Student: The target is a DUF1902 domain-containing protein from Alphaproteobacteria: MTYEVQQFTICDGWVNTWTVHHEDGSSAPETFPTEEEALAALAEFLSEIEEEIAAGQRDEDEGYTSDEFRIAKAGAP

The starting antibody Fv, numbered sequentially along each chain: VH: QVQLVQSGAEVKKPGSSVKVSCKASGYNFKSDIIHWVRQAPGQGLEWIGYILPILDKEEYNQKFKDKATITADESTNTAYMELSSLRSEDTAVYYCARYDKTPLYWGQGTLVTVSS VL: DIQMTQSPSTLSASVGDRVTITCSASSSLDYVHWYQQKPGKAPKLLIYTVSNLESGVPARFSGSGSGTEFTLTISSLQPDDFATYYCHQSEESPTTFGQGTKVEVK

Folding the sequences together gives this model.
């Protein structure tokens, strides 16, 4: 069983927008073996966005909030 | 370098409460998963729960759901665990531990002794 | 809850011995970790995800296993290695630990 980070999008609802690119040129949605790893990855992403805003590299209104994301089992509707 | 420094030992009476602190020094405390684990004298390790402040998320071992309350103060880089309705069987060393891409790195532990 | 059962519970050994500790899980796992704990100290991570050696851990420590059976091996026991060892699964909530294996002086 694997987990993914899903983002709410207006057009498609909750979708996994994160991609892993493999050495053979293929790609797949990024998944995590545990819920805890998915949570840590989301936390790191949000922290990086906050750092970009603090450094003036991103406008505050271009940030993200935790409500836009959820952890779901991979392949779940 | 990330370090977790916990508050000092406590001696408490049955029926009282205790609040243990865990101060993190390092970047991105807000994005850290902070676990709490206990170890009764001469016994093994038991997971209590965690907090992840940036997501406003806590999760508890069902065994401790009515015993422990885990919180965080992002302004002081400190996580807290409060234990309520203390009983003698709650006597243990309580550890905080962080997840940082690999499993758990631990604070030094806080001995809570519950004695009449 | 996933039960982690270690064997043996206590092991008497001499410096230089090859030490093997096993951990049996009640269901199949991929995410098993090993910790060392000395009296009065917090546990210290040795091996993560079955076989990966944590930075700063001596090469005499190794991990292996799959499915429900996992092993921590110390190839040549040193004086610093007398301690209690725990296996740990981080795959399913609640995360659980083995009961511990104490390695003591023979």
């Amino acid at each position: 069983m694997t987990y993914e980070v899903q983002q709410f999008t207006i057009c498609d609802g909750w979708v996994n927008t994160w991609t892993v690119h493999h050495e053979d040129g293929s790609s797949a949605p990024e998944t995590f073996p545990t819920e805890e790893e998915a949570l840590a990855a989301l936390a790191e992403f949000l922290s990086e966005i906050e750092e970009e805003i603090a450094a003036g590299q991103r406008d505050e209104d271009e940030g993200y909030t935790s409500d836009e994301f959820r952890i779901a089992k991979a392949g779940a509707p | 370098q990330v370090q977790l420094v916990q508050s000092g030992a406590e001696v408490k009476k049955p029926g009282s409460s205790v609040k243990v602190s865990c101060k993190a020094s390092g970047y991105n405390f807000k994005s850290d998963i902070i676990h709490w684990v206990r170890q009764a004298p001469g016994q093994g390790l038991e997971w209590i729960g965690y907090i992840l402040p940036i997501l406003d998320k806590e999760e508890y071992n069902q065994k401790f759901k009515d015993k422990a309350t885990i919180t965080a103060d992002e302004s002081t880089n400190t996580a807290y665990m409060e234990l309520s309705s203390l009983r003698s069987e709650d006597t243990a060393v309580y550890y905080c531990a962080r997840y940082d891409k690999t499993p758990l790195y631990w604070g030094q532990g806080t001995l809570v002794t519950v004695s009449s | 809850d996933i039960q982690m059962t270690q064997s043996p519970s206590t092991l008497s050994a001499s410096v230089g011995d090859r030490v093997t500790i096993t951990c049996s899980a009640s269901s199949s796992l991929d995410y098993v970790h090993w910790y060392q704990q000395k009296p009065g100290k917090a546990p210290k991570l040795l091996i993560y995800t079955v076989s990966n050696l944590e930075s700063g851990v001596p090469a005499r420590f190794s991990g292996s296993g799959s499915g429900t059976e996992f092993t921590l091996t110390i190839s040549s026991l040193q004086p610093d290695d007398f301690a209690t060892y725990y296996c740990h699964q981080s795959e399913e909530s609640p995360t659980t630990f083995g009961q511990g294996t104490k390695v003591e002086v023979k």

All structures and binding effects here are computed, and none has been tested experimentally.

What does heavy-chain Leu52Val, in CDR-H2, do?

Tutor: Leu52's contacts are unknown, since the starting design cannot be placed reliably. The mutant comes out ahead in the prediction and becomes the current lead. Val52 just brushes target Ala43, so its smaller size may simply let the loop settle.

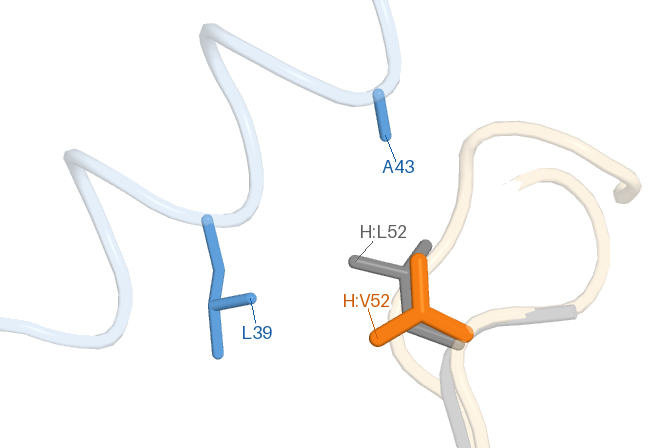
Heavy-chain Leu52Val near target Leu39 and Ala43, with the old side chain gray, the new orange and the target blue. Each close-up shows one of several predicted models, with close polar atoms joined by dashes; the description keeps to bonds found in a majority of the models.

Student: What about heavy-chain Leu55Phe/Tyr99Arg?

Tutor: Leu55 rests against target Leu42, and Tyr99, in CDR-H3, against Glu36 and Ala40. The predicted loss is large, with no dependable placement. Either replacement could disturb packing on this helix.

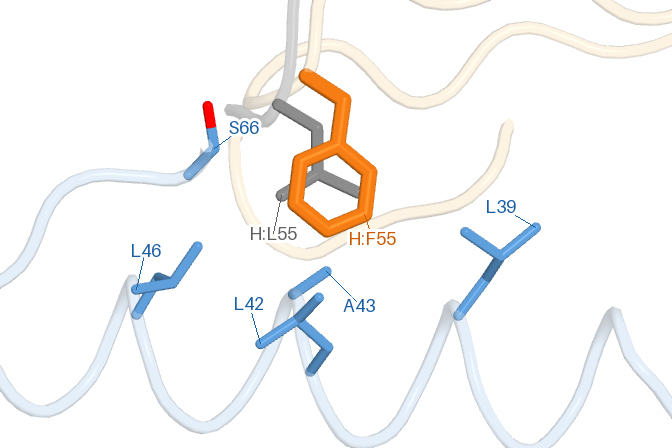
Heavy-chain Leu55Phe near target Leu39, Leu42, Ala43, Leu46 and Ser66.

Student: And heavy-chain Tyr50Ser/Tyr99Val?

Tutor: Tyr50 touches target Leu39, while Tyr99 covers Glu36 and Ala40. By the model, this mutant is far less likely to bind. It finds no clear position, perhaps because two broad rings give way to short side chains.

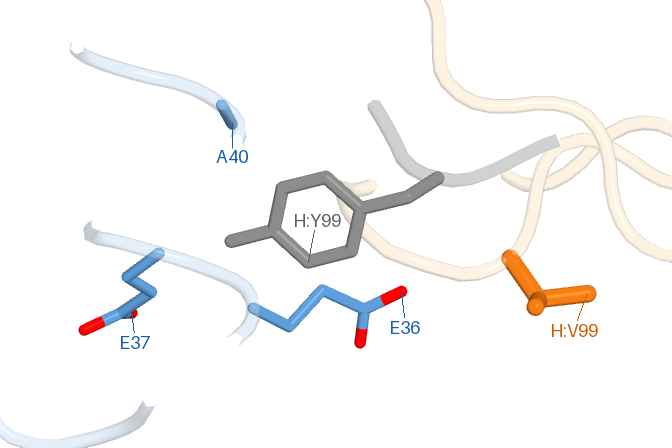
Heavy-chain Tyr99Val laid onto the earlier pose, near target Glu36, Glu37 and Ala40.

Student: How does heavy-chain His35Asn with light-chain Ser90Ile fare?

Tutor: His35 hydrogen-bonds to target Glu36, and Ser90, in CDR-L3, grazes Thr34 and Glu36. The pair comes out far behind in the prediction, without a reliable pose. Shorter Asn may miss the carboxylate, and Ile's side chain cannot hydrogen-bond.

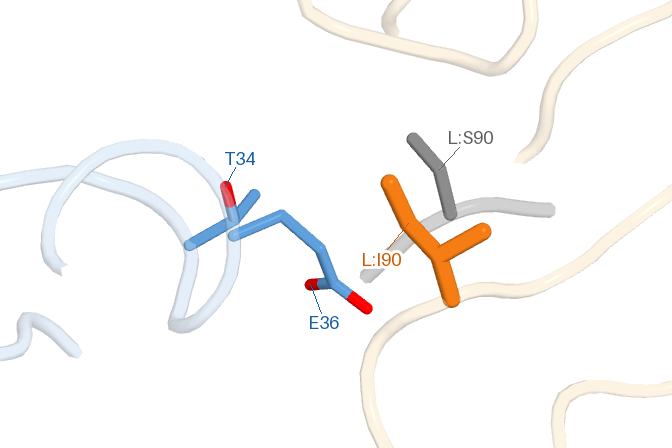
Light-chain Ser90Ile near target Thr34 and Glu36.

Student: Next is heavy-chain Ile33Ala/Ile54Lys.

Tutor: Ile33 lies against target Glu36, Leu39 and Ala40, and Ile54 against Ala43, Leu46, Ser47 and Glu50. This is a large predicted loss, and the docking becomes uncertain. Shrinking one hydrophobic side chain and charging the other probably weakens their hold on the helix.

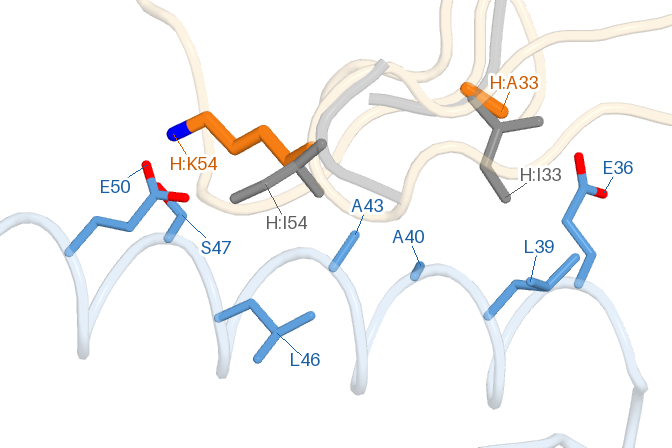
Heavy-chain Ile33Ala/Ile54Lys laid onto the earlier pose, along target residues from Glu36 to Glu50.

Student: What happens with light-chain Tyr31Glu/Ser90Asn?

Tutor: Tyr31, in CDR-L1, sits on target Pro33 and Thr34, and Ser90 only skims Thr34 and Glu36. The predicted gain is large, making this the current lead. Asn90 packs against Glu36 and hydrogen-bonds to it. Glu31 keeps the old contacts, despite nearing like-charged Glu37. Heavy-chain Val52 now reaches target Leu39, heavy-chain Leu55 reaches Ser66, and light-chain Glu91 makes a backbone hydrogen bond to Tyr3. Asn90's bond is a plausible cause, though the mutations come together.

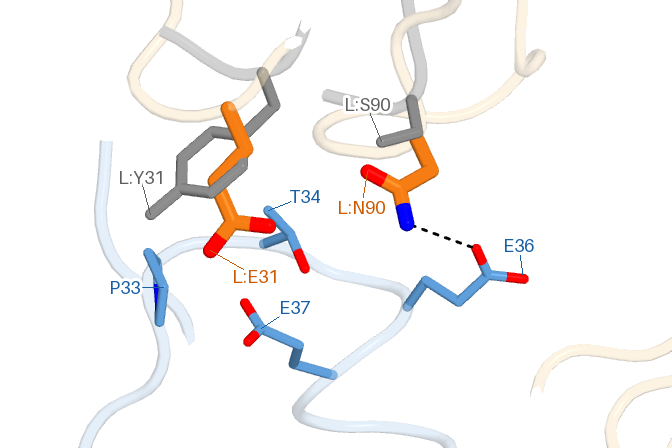
Light-chain Tyr31Glu/Ser90Asn near target Pro33, Thr34, Glu36 and Glu37.

Student: And light-chain Asp30Ser/Ser93Lys?

Tutor: Asp30 hydrogen-bonds to target Met1's backbone, and Ser93 has a backbone hydrogen bond to Glu35. The mutant is less likely to bind, by the model. Ser30 has no stable contact, and Lys93 hardly meets Glu35. Light-chain Glu91 also loses its bonds to Tyr3 and Glu35, suggesting a loosened polar network.

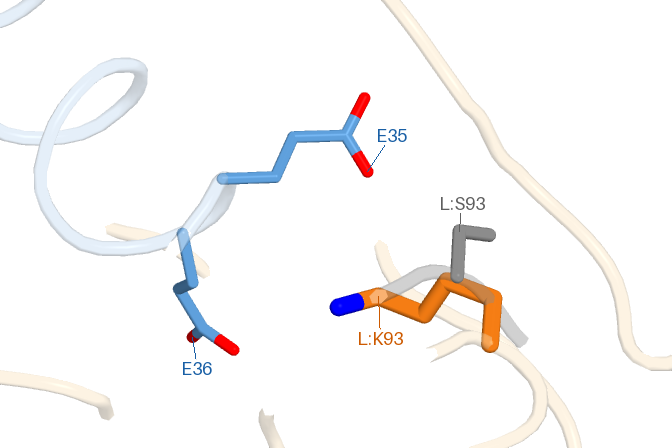
Light-chain Ser93Lys near target Glu35 and Glu36.

Student: What of heavy-chain Tyr50Gly with light-chain Glu31Arg?

Tutor: Tyr50 contacts target Leu39, and Glu31 lies on Pro33 and Thr34, near Glu37. The prediction puts this far behind, with no trustworthy pose. Arg might suit the nearby acid, but losing Tyr50's ring may outweigh any benefit.

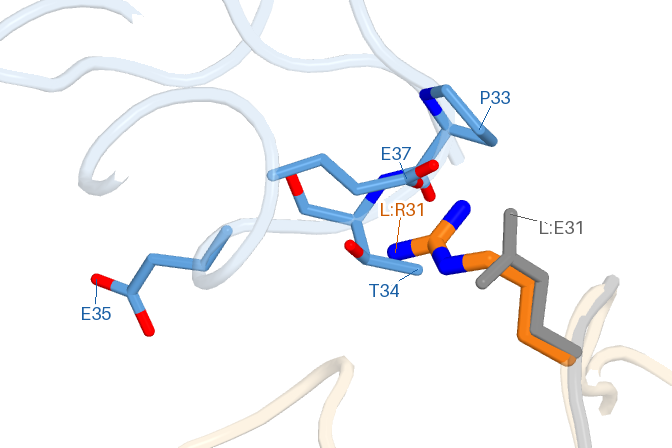
Light-chain Glu31Arg laid onto the earlier pose, near target Pro33, Thr34, Glu35 and Glu37.

Student: How about light-chain Glu91Leu alone?

Tutor: Glu91 touches target Thr34 and makes backbone hydrogen bonds to Tyr3 and Glu35. The result is a predicted loss. Leu91 keeps the Glu35 bond and leans on Tyr3, but loses the Tyr3 bond and the Thr34 contact. Hydrophobic packing apparently does not compensate.

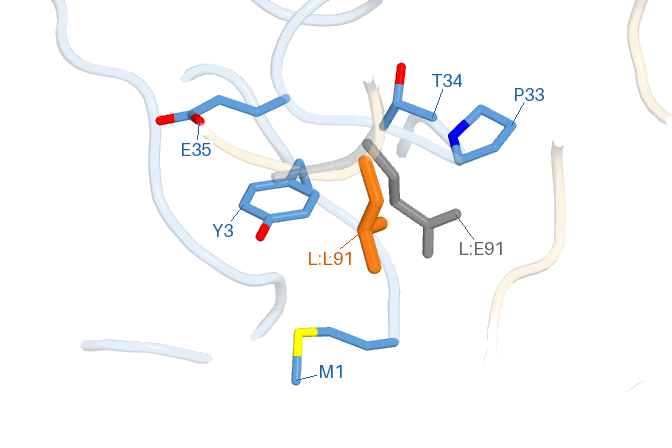
Light-chain Glu91Leu near target Met1, Tyr3, Pro33, Thr34 and Glu35.

Student: And heavy-chain Ser31Ile with light-chain Asp30Asn?

Tutor: Ser31, in CDR-H1, touches target Ala43, and Asp30 bonds to Met1's backbone. By the model, this mutant is more likely to bind, and it becomes the current lead. Ile31 offers Ala43 a more hydrophobic partner. Asn30 keeps the Met1 bond and adds packing and a backbone bond at Pro33, possibly because its amide can donate hydrogen bonds. Light-chain Glu91 now bonds to Tyr3 through its side chain instead, joined by Glu92. Either mutation could be responsible.

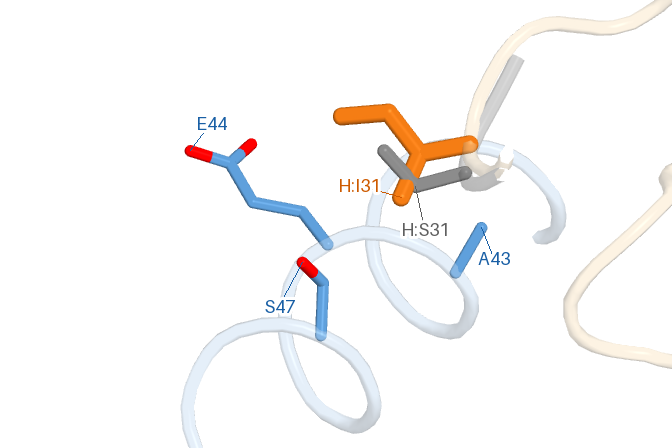
Heavy-chain Ser31Ile near target Ala43, Glu44 and Ser47.

Student: What does heavy-chain Ile31Met/Tyr99Arg do?

Tutor: Ile31 meets target Ala43, and Tyr99 meets Glu36 and Ala40. It comes out far behind in the prediction. Met31 reaches further, to Glu44 and Ser47, and Arg99 forms salt bridges with Glu36 and Glu37, but leaves Ala40. Light-chain Glu31 also slips off Pro33. The ring's fit may matter more than charge pairing.

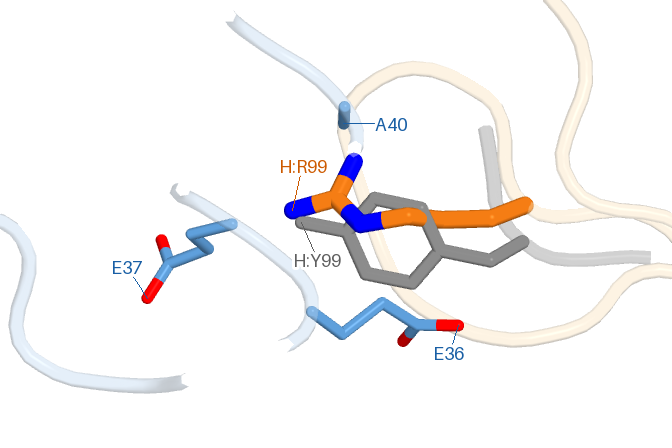
Heavy-chain Tyr99Arg near target Glu36, Glu37 and Ala40.

Student: Next is light-chain Glu31Tyr/Asn90Thr.

Tutor: Glu31 rests on target Pro33 and Thr34 near Glu37, and Asn90 bonds to Glu36. A large predicted loss follows. Tyr31 keeps the packing without the charge, but Thr90 only grazes Thr34 and Glu36. Heavy-chain Ile33 leaves target Ala40, and heavy-chain Val52 and Leu55 leave Leu39. Asn90 may help seat the whole Fv.

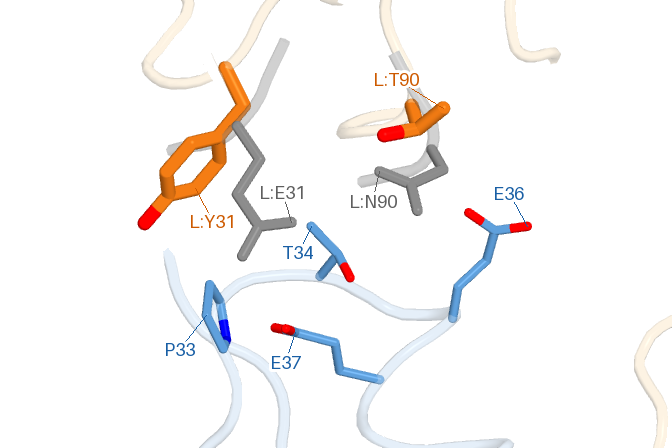
Light-chain Glu31Tyr/Asn90Thr near target Pro33, Thr34, Glu36 and Glu37.

Student: And light-chain Asn90Ser/Glu91Asn?

Tutor: Asn90 holds target Glu36, while Glu91 engages Tyr3, Thr34 and Glu35. This mutant is much less likely to bind, by the model. Ser90 loses the Glu36 bond, Asn91 has only a backbone bond to Tyr3, and the same heavy-chain contacts disappear. Both replacements may be too short.

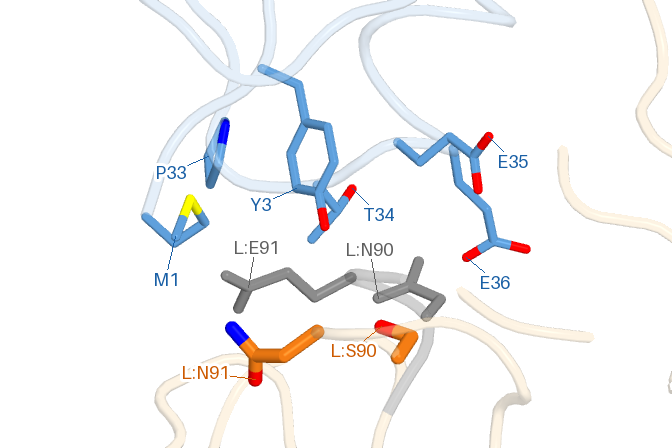
Light-chain Asn90Ser/Glu91Asn near target Tyr3, Thr34, Glu35 and Glu36.

Student: What about heavy-chain Tyr99Thr with light-chain Glu91Trp?

Tutor: Tyr99 covers target Glu36 and Ala40, and Glu91 bonds to Tyr3 and Glu35. The predicted loss is large. Thr99 scarcely reaches Glu36, and Trp91 lies on Pro33 and Thr34 without either bond. Those heavy-chain contacts vanish again, even with Asn90 present, so seating probably depends on several residues.

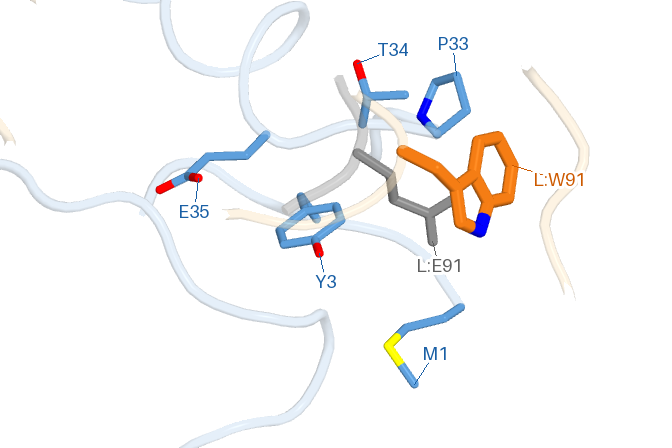
Light-chain Glu91Trp near target Tyr3, Pro33, Thr34 and Glu35.

Student: How does heavy-chain Leu55Glu with light-chain Ser93Asn fare?

Tutor: Leu55 touches target Leu39, Leu42 and Ser66, and Ser93 has its backbone bond to Glu35. The mutant falls far behind in the prediction and cannot be placed reliably. A carboxylate likely suits those leucines poorly, though Asn93 may contribute.

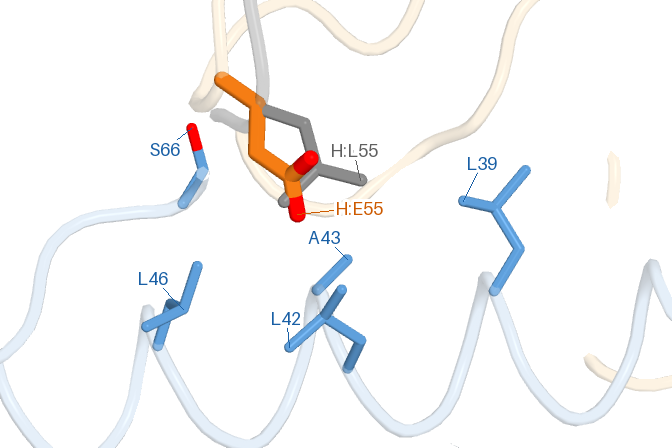
Heavy-chain Leu55Glu laid onto the earlier pose, near target Leu39, Leu42 and Ser66.

Student: And heavy-chain Val52Ile?

Tutor: Val52 sits against target Leu39. The mutant comes out behind in the prediction. Ile52 keeps that contact, but heavy-chain Ile33 and Leu55 lose theirs with Leu39. As with Leu52, the larger side chain may crowd its neighbors.

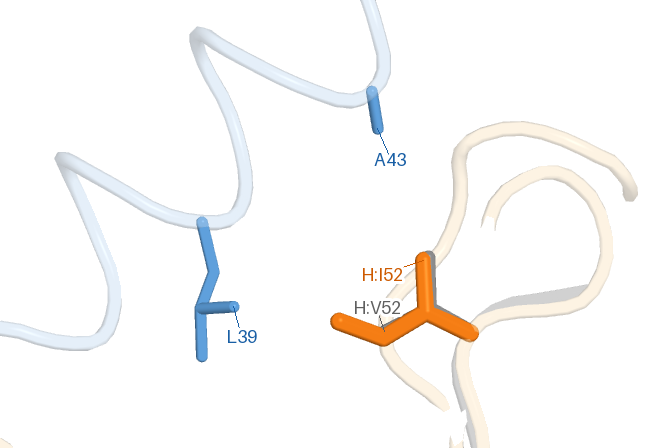
Heavy-chain Val52Ile near target Leu39 and Ala43.

Student: Which design is best overall?

Tutor: The one with heavy-chain Ser31Ile/Leu52Val and light-chain Asp30Asn/Tyr31Glu/Ser90Asn. By the model, it is far more likely to bind than the start, with moderate confidence in its interface: VH: QVQLVQSGAEVKKPGSSVKVSCKASGYNFKIDIIHWVRQAPGQGLEWIGYIVPILDKEEYNQKFKDKATITADESTNTAYMELSSLRSEDTAVYYCARYDKTPLYWGQGTLVTVSS VL: DIQMTQSPSTLSASVGDRVTITCSASSSLNEVHWYQQKPGKAPKLLIYTVSNLESGVPARFSGSGSGTEFTLTISSLQPDDFATYYCHQNEESPTTFGQGTKVEVK

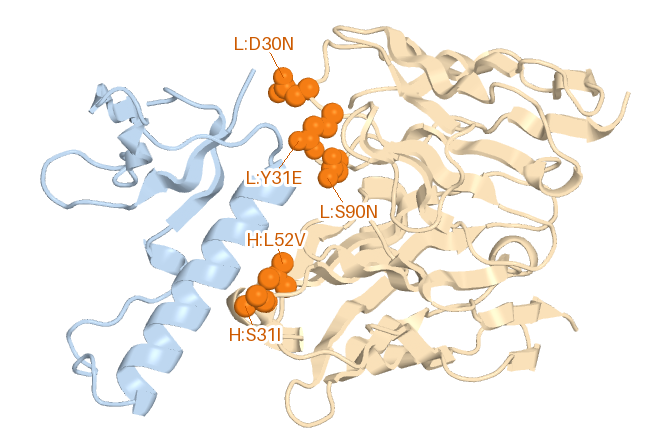
The final complex, target pale blue and binder pale orange, with changed side chains as orange spheres.

Student: So what does this target want?

Tutor: The predictions favor hydrophobic packing along the target helix around Leu39, Ala40, Leu42, Ala43 and Leu46. That comes from heavy-chain Ile31, Ile33, Ile54 and Leu55, the rings of Tyr50 and Tyr99, and a small Val52. Target Glu36 takes hydrogen bonds from heavy-chain His35 and light-chain Asn90. Polar light-chain Asn30, Glu91, Glu92 and Ser93 hold the region around target Met1, Tyr3, Pro33 and Glu35. Salt bridges join heavy-chain Lys30 to target Glu50 and light-chain Glu92 to target Lys73.

The predictions argue against enlarging heavy-chain Val52 or making light-chain Glu91 hydrophobic. Less certainly, since those mutations come in pairs, they disfavor replacing the two tyrosines or light-chain Asn90, or putting charges on the hydrophobic patch. The target is acidic, yet every mutant adding Arg or Lys is a predicted loss.